A binder for this STAS/SEC14 domain-containing protein from Rhodobacterales faces a chemical problem: covering greasy helix and strand surfaces while satisfying the polar groups around them. The starting minibinder has two helices joined by a loop. All structures and binding effects here are computed by a model, not measured.

Target: MLKSASIEQTPTTRPDVFAFRIHGQVTQPDMEALGAYMNEVFDRFDKVSMLLIFDGYEGSETGASSGWESIKSRVRSPAKLDRYAHLGASKATERMVGALGAMLPVEAKGFDRADEDAAWAFVGARPA

Starting binder: MSKKIKKLRRELIERAKRIAKETAENSPPDELNPSDFKFPFDIFMGILEGYIEKLDEEEKARQ

Each variant mutates the template, the best binder so far.

## Variant 1

Q: What do p.Ala20Arg in helix 1 and p.Met45Phe, p.Glu49Leu and p.Glu57Tyr in helix 2 do?

A: Computed binding goes down sharply. Binder residue 45 moves from target Trp68 to Leu100, and helix 1 loses some packing on target Met103. These shifts may outweigh removing a like charge near target Glu69.

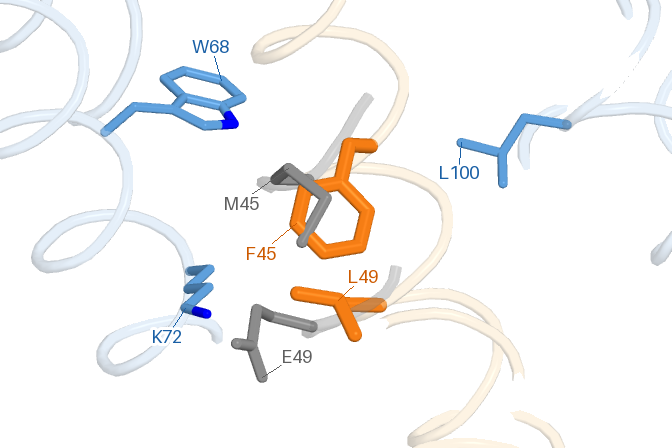
Mutations p.Glu49Leu and p.Met45Phe near target Trp68, Lys72 and Leu100, with old side chains gray, new ones orange and target residues blue. The close-ups each come from a single predicted structure, whose polar contacts are dashed; the description keeps to bonds found in a majority of the models.

## Variant 2

Q: What follows from p.Arg9Pro in helix 1 and p.Leu32Met in the loop?

A: The predicted effect is strongly negative, with no reliable pose. Binder Arg9 sat unfavorably near target Lys72, but proline lacks the backbone NH that helices use and may distort this one.

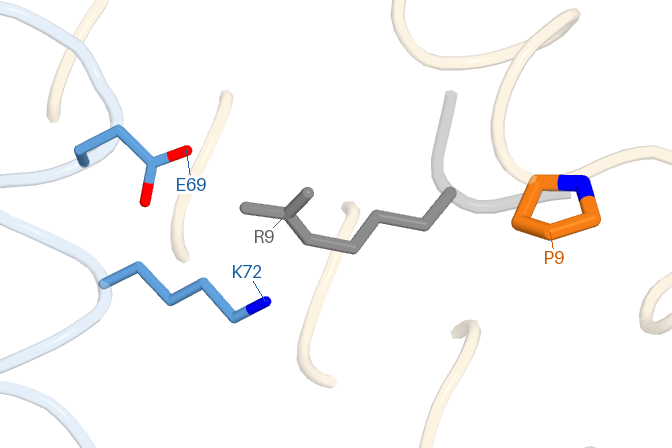
Mutation p.Arg9Pro near target Glu69 and Lys72.

## Variant 3

Q: How do p.Arg15Asp, p.Leu32Tyr, p.Asp36Leu and p.Gly46Glu fare?

A: Computed binding holds steady. Binder Tyr32 settles against target Ala92, while Leu36 trades a backbone hydrogen bond to target Tyr57 for packing on Glu58. Gains and losses may cancel.

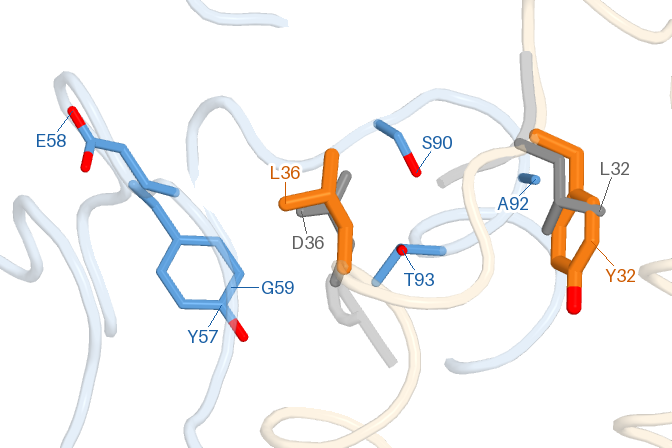
Mutations p.Asp36Leu and p.Leu32Tyr near target Tyr57, Glu58 and Ala92.

## Variant 4

Q: What about p.Leu32Met with p.Ser35Tyr, at the start of helix 2?

A: The predicted effect is neutral. Binder Tyr35 covers target Glu58 and Gly59 but loses a backbone bond to Ser60. Binder Met32 is tolerated, implicating the proline in variant 2.

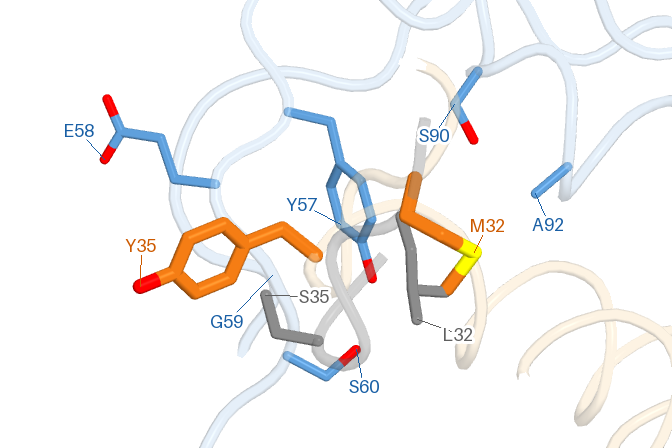
Mutations p.Ser35Tyr and p.Leu32Met near target Glu58, Gly59, Ser60 and Ala92.

## Variant 5

Q: Do p.Met45Leu and p.Glu53Met in helix 2 matter?

A: The modelled interaction is essentially unchanged. Packing on target Trp68 and Arg76 fades, suggesting that those contacts contribute little.

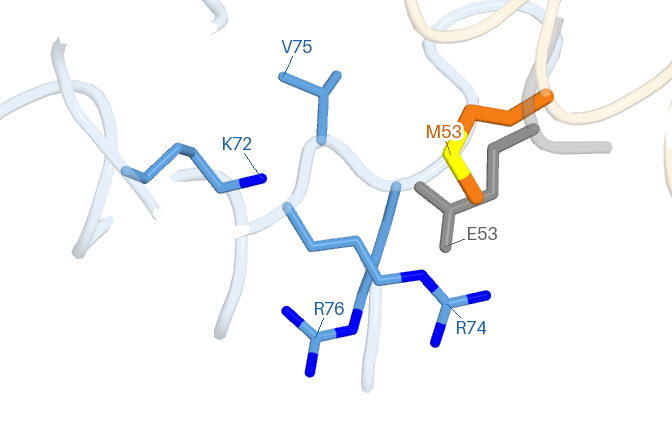
Mutation p.Glu53Met near target Val75 and Arg76.

## Variant 6

Q: What happens with p.Ala16Val in helix 1 and p.Glu31Asp in the loop?

A: Computed binding drops steeply, and the pose becomes uncertain. Binder Ala16 rested on target Met103, where branched valine may not fit. Shortening binder Glu31 could also strain its salt bridge to target Arg95.

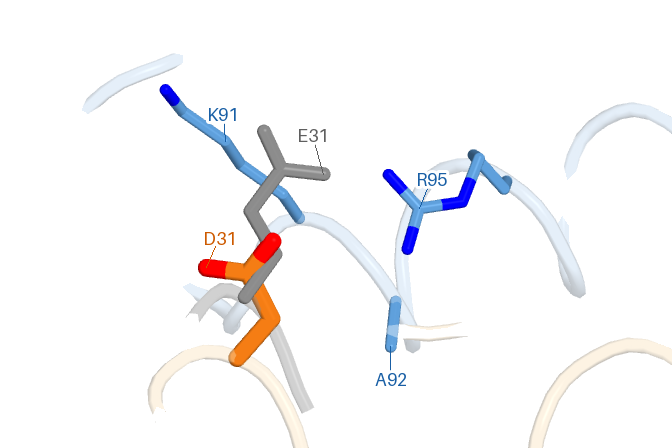
Mutation p.Glu31Asp near target Lys91, Ala92 and Arg95.

## Variant 7

Q: What if p.Glu31Asp accompanies p.Ile43Gln, p.Ile47Met and p.Leu48Ile in helix 2?

A: This set is predicted to strengthen binding and becomes the template. Flexible binder Met47 reaches target Val75, Tyr84 and Leu104 besides Leu81, though Gln43 packs more loosely than isoleucine. Binder Asp31 keeps the salt bridge and adds a backbone bond to target Ala92, pointing to valine as variant 6's problem.

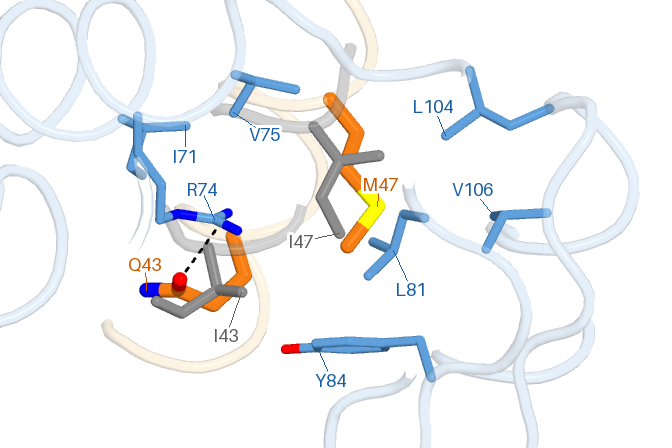
Mutations p.Ile47Met and p.Ile43Gln near target Val75, Leu81, Tyr84 and Leu104.

## Variant 8

Q: What do p.Lys17Glu in helix 1 and p.Asn33Asp in the loop contribute?

A: Computed binding stays level. Neither position had a lasting target contact, and binder Asp33 only grazes target Ser90.

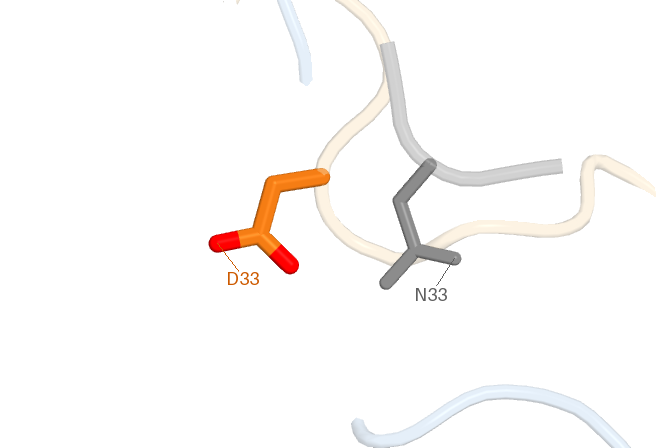
Mutation p.Asn33Asp, with no target residue close enough to draw.

## Variant 9

Q: How does the template respond to p.Asp31Val and p.Glu53Gln?

A: The modelled interaction gets weaker. Valine cannot form the salt bridge to target Arg95, and the backbone bond to Ala92 goes too. Binder position 53 hardly engages the target, so position 31 is the likelier cause.

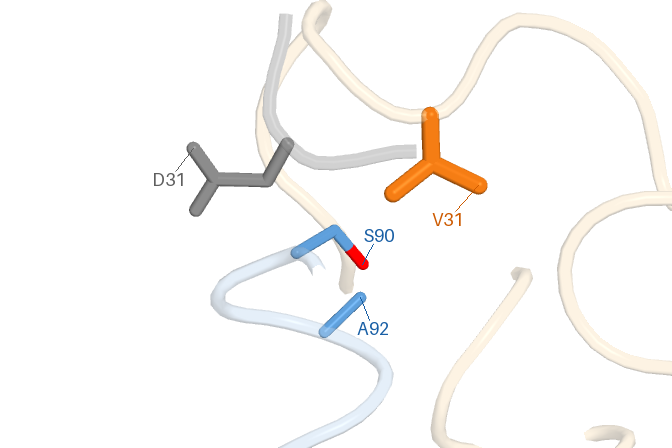
Mutation p.Asp31Val near target Ser90 and Ala92, with the old binder laid onto the new pose.

## Variant 10

Q: What comes of p.Asp36Thr, p.Phe44Gly, p.Met45Leu and p.Lys54Leu, all in helix 2?

A: They are predicted to weaken binding greatly. Binder Phe44 lay among target Tyr84, Val97, Leu100 and Ala108, and glycine probably leaves a hydrophobic cavity. The pose shifts, breaking the salt bridge to target Arg95.

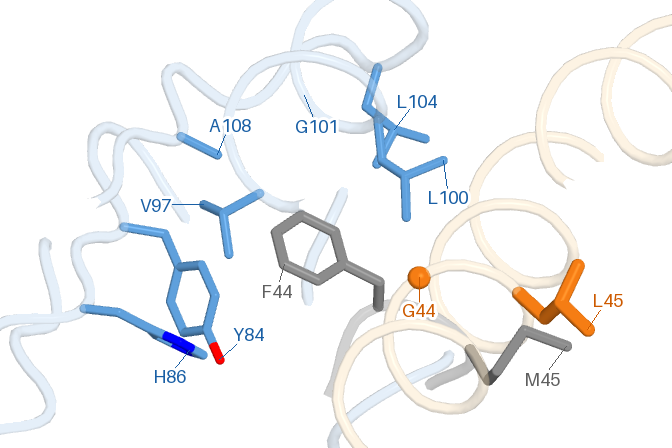
Mutations p.Phe44Gly and p.Met45Leu near target Tyr84, Val97, Leu100 and Ala108.

## Variant 11

Q: And p.Lys38Arg, p.Phe39Met, p.Tyr51Trp and p.Glu53Leu, along the same helix?

A: Computed binding goes down. Binder Phe39 filled a hydrophobic pocket, and slimmer methionine loses several of its walls, including target Leu34 and Leu52. The salt bridge to target Arg95 also disappears. Binder Trp51 adds packing on target Pro78, apparently too little to compensate.

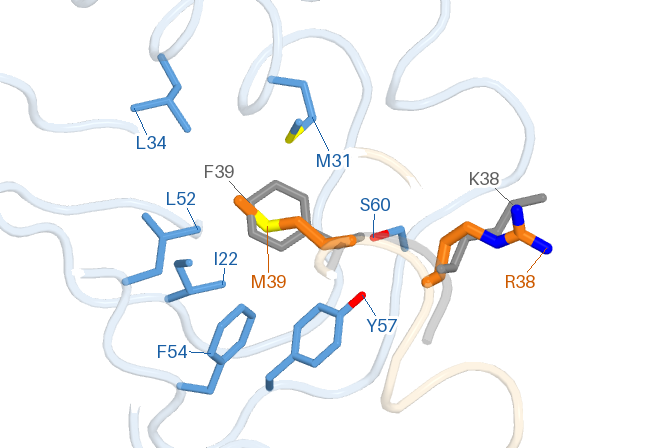
Mutations p.Phe39Met and p.Lys38Arg near target Leu34, Leu52, Phe54 and Ser60.

## Variant 12

Q: What does p.Asn33Asp do alongside p.Pro40Ala in helix 2?

A: The modelled interaction gets much stronger, and this becomes the template. Alanine packs less than proline did on target Phe54, Tyr57, His86 and Thr93, but may let the helix seat better. Binder Asp33 and Asp36 now hydrogen-bond to target Ser90. Since p.Asn33Asp made no evident difference in variant 8, alanine or the pairing probably matters.

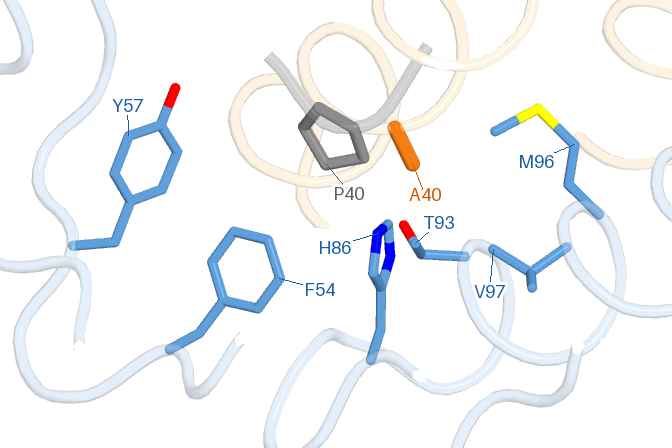
Mutation p.Pro40Ala near target Phe54, Tyr57, His86 and Thr93.

## Variant 13

Q: How do p.Ala16Leu, p.Asp42Glu, p.Gln43Phe and p.Phe44Ile play out?

A: The predicted effect is heavily negative. Binder Ile44 loses the ring's contacts with target Tyr84, Val97 and Ala108, although Phe43 gains target Met50. Larger binder Leu16 may also crowd target Met103.

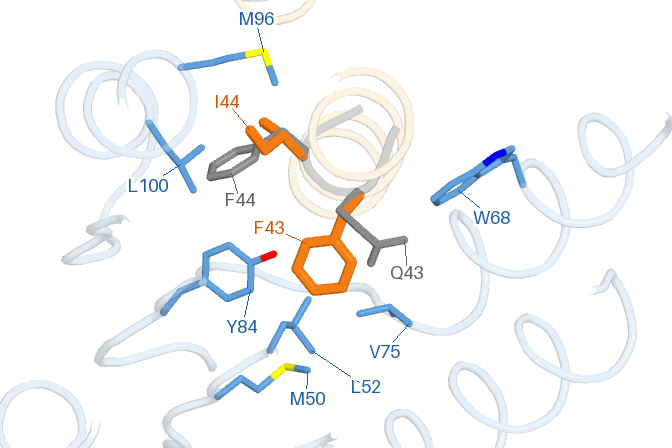
Mutations p.Phe44Ile and p.Gln43Phe near target Met50, Tyr84, Met96 and Leu100.

## Variant 14

Q: What results from p.Ile19Val, p.Asp31Glu, p.Phe41Glu and p.Glu49Pro?

A: Computed binding barely moves. Binder Glu31 preserves the salt bridge to target Arg95, Val19 still touches target Leu100, and Glu41 still lies against target Met96. Even proline is tolerated at this point in helix 2.

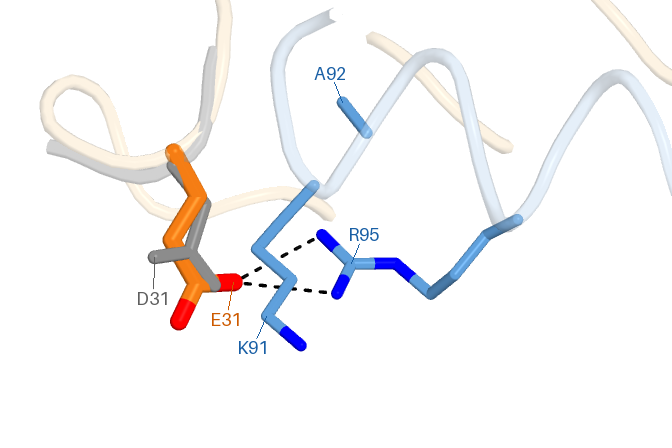
Mutation p.Asp31Glu near target Lys91, Ala92 and Arg95.

## Variant 15

Q: What is the effect of p.Ala16Gln, p.Ser27Pro, p.Leu32Tyr and p.Tyr51Val?

A: They are predicted to weaken binding severely, leaving no trustworthy pose. Possible causes include crowding target Met103, losing binder Ser27's hydrogen bond to target Arg95, and removing the ring that covered target Leu104.

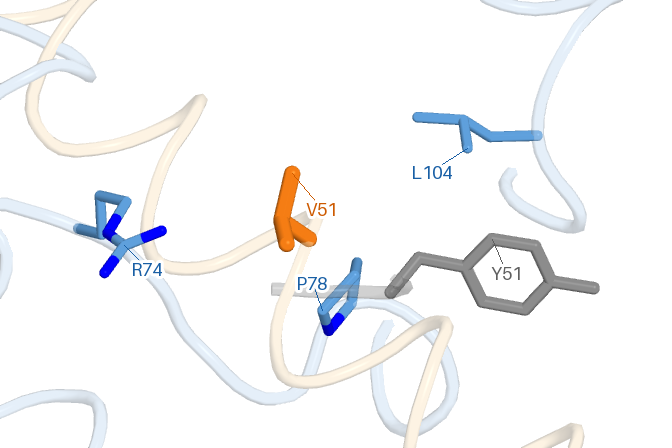
Mutation p.Tyr51Val near target Arg74, Pro78 and Leu104, with the variant laid onto the earlier pose.

## Variant 16

Q: Where do p.Ser27Trp, p.Asp33Met, p.Asp36Ile and p.Gln43Phe lead?

A: The modelled interaction gets far weaker. Binder positions 27, 33 and 36 lose their hydrogen bonds to target Arg95, Ser90 and Thr93, and greasy contacts seem a poor substitute. Leucine at 36 was tolerated in variant 3, but aspartate had not yet formed its present bonds.

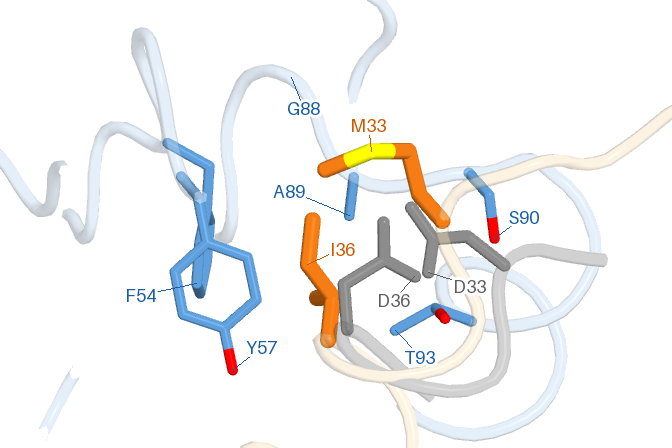
Mutations p.Asp36Ile and p.Asp33Met near target Tyr57, Ser90 and Thr93.

## Variant 17

Q: What do p.Leu32Tyr, p.Ser35Lys, p.Asp36Thr and p.Lys54Leu do together?

A: The predicted effect is positive, making this the template. Binder Thr36 gives up bonds to target Ser90, but its hydroxyl keeps one to Thr93. Binder Lys35 extends along target Tyr57, Glu58 and Gly59, where its charge may suit the glutamate. Binder Gln43 gains a hydrogen bond to target Ser65. No mutation can be credited alone.

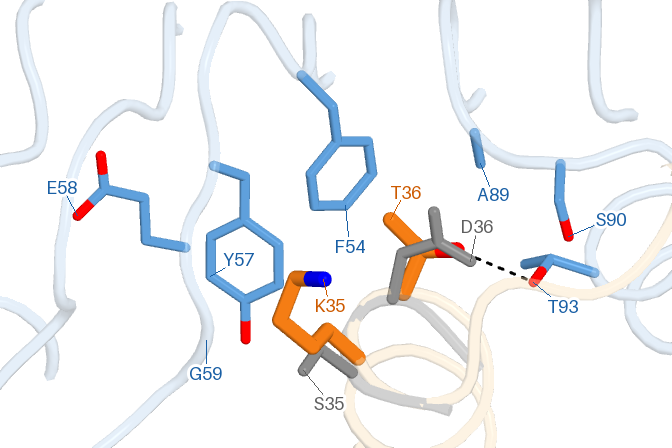
Mutations p.Asp36Thr and p.Ser35Lys near target Tyr57, Glu58, Gly59 and Thr93.

## Variant 18

Q: What follows from p.Lys35Ala, p.Thr36Asp, p.Gln43Met and p.Met47Ile?

A: Computed binding falls. Binder Asp36 regains its bonds to target Ser90, but Ala35 cannot reach target Glu58 or Gly59. Binder Met43 loses the bond to target Ser65, and Ile47 covers less of the target than methionine did.

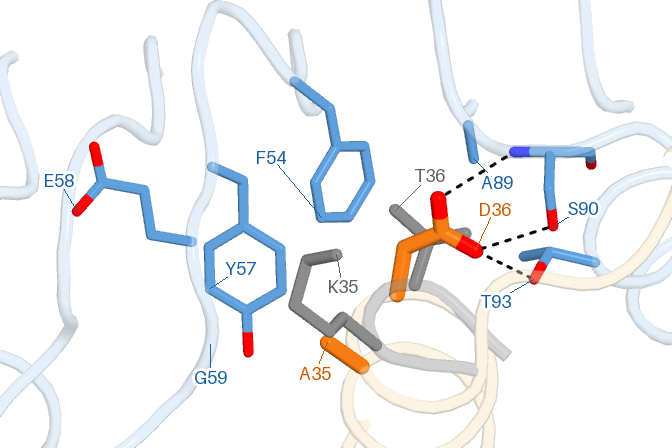
Mutations p.Thr36Asp and p.Lys35Ala near target Tyr57, Glu58, Ser90 and Thr93.

## What the target wants

Variant 17, which carries the mutations of variants 7 and 12, is the best overall, with a confidently modelled interface and much stronger predicted binding than the start.

Final binder: MSKKIKKLRRELIERAKRIAKETAENSPPDDYDPKTFKFAFDQFMGMIEGYIELLDEEEKARQ

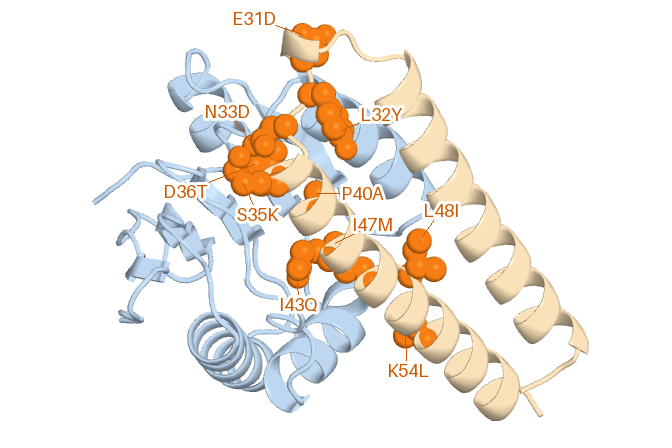
The final complex, with target pale blue, binder pale orange and side chains differing from the start as orange spheres.

Most mutations came in groups, so individual preferences are inferences. The predictions favor aromatic rings at binder positions 39 and 44, filling the hydrophobic sites around target Phe54 and Val97, with flexible Met47 and aromatic Tyr51 against target Leu104. Small alanine suits binder positions 16 and 40.

At the polar edge, they favor an acid at binder 31 and serine at 27, both facing target Arg95. Binder Asp33 and Thr36 supply hydrogen bonds to target Ser90 and Thr93, Gln43 bonds to target Ser65, and long Lys35 lies along target Glu58.

The predictions argue against shrinking the two buried rings, enlarging binder position 16, putting proline at 9, or replacing the polar anchors with hydrophobic side chains.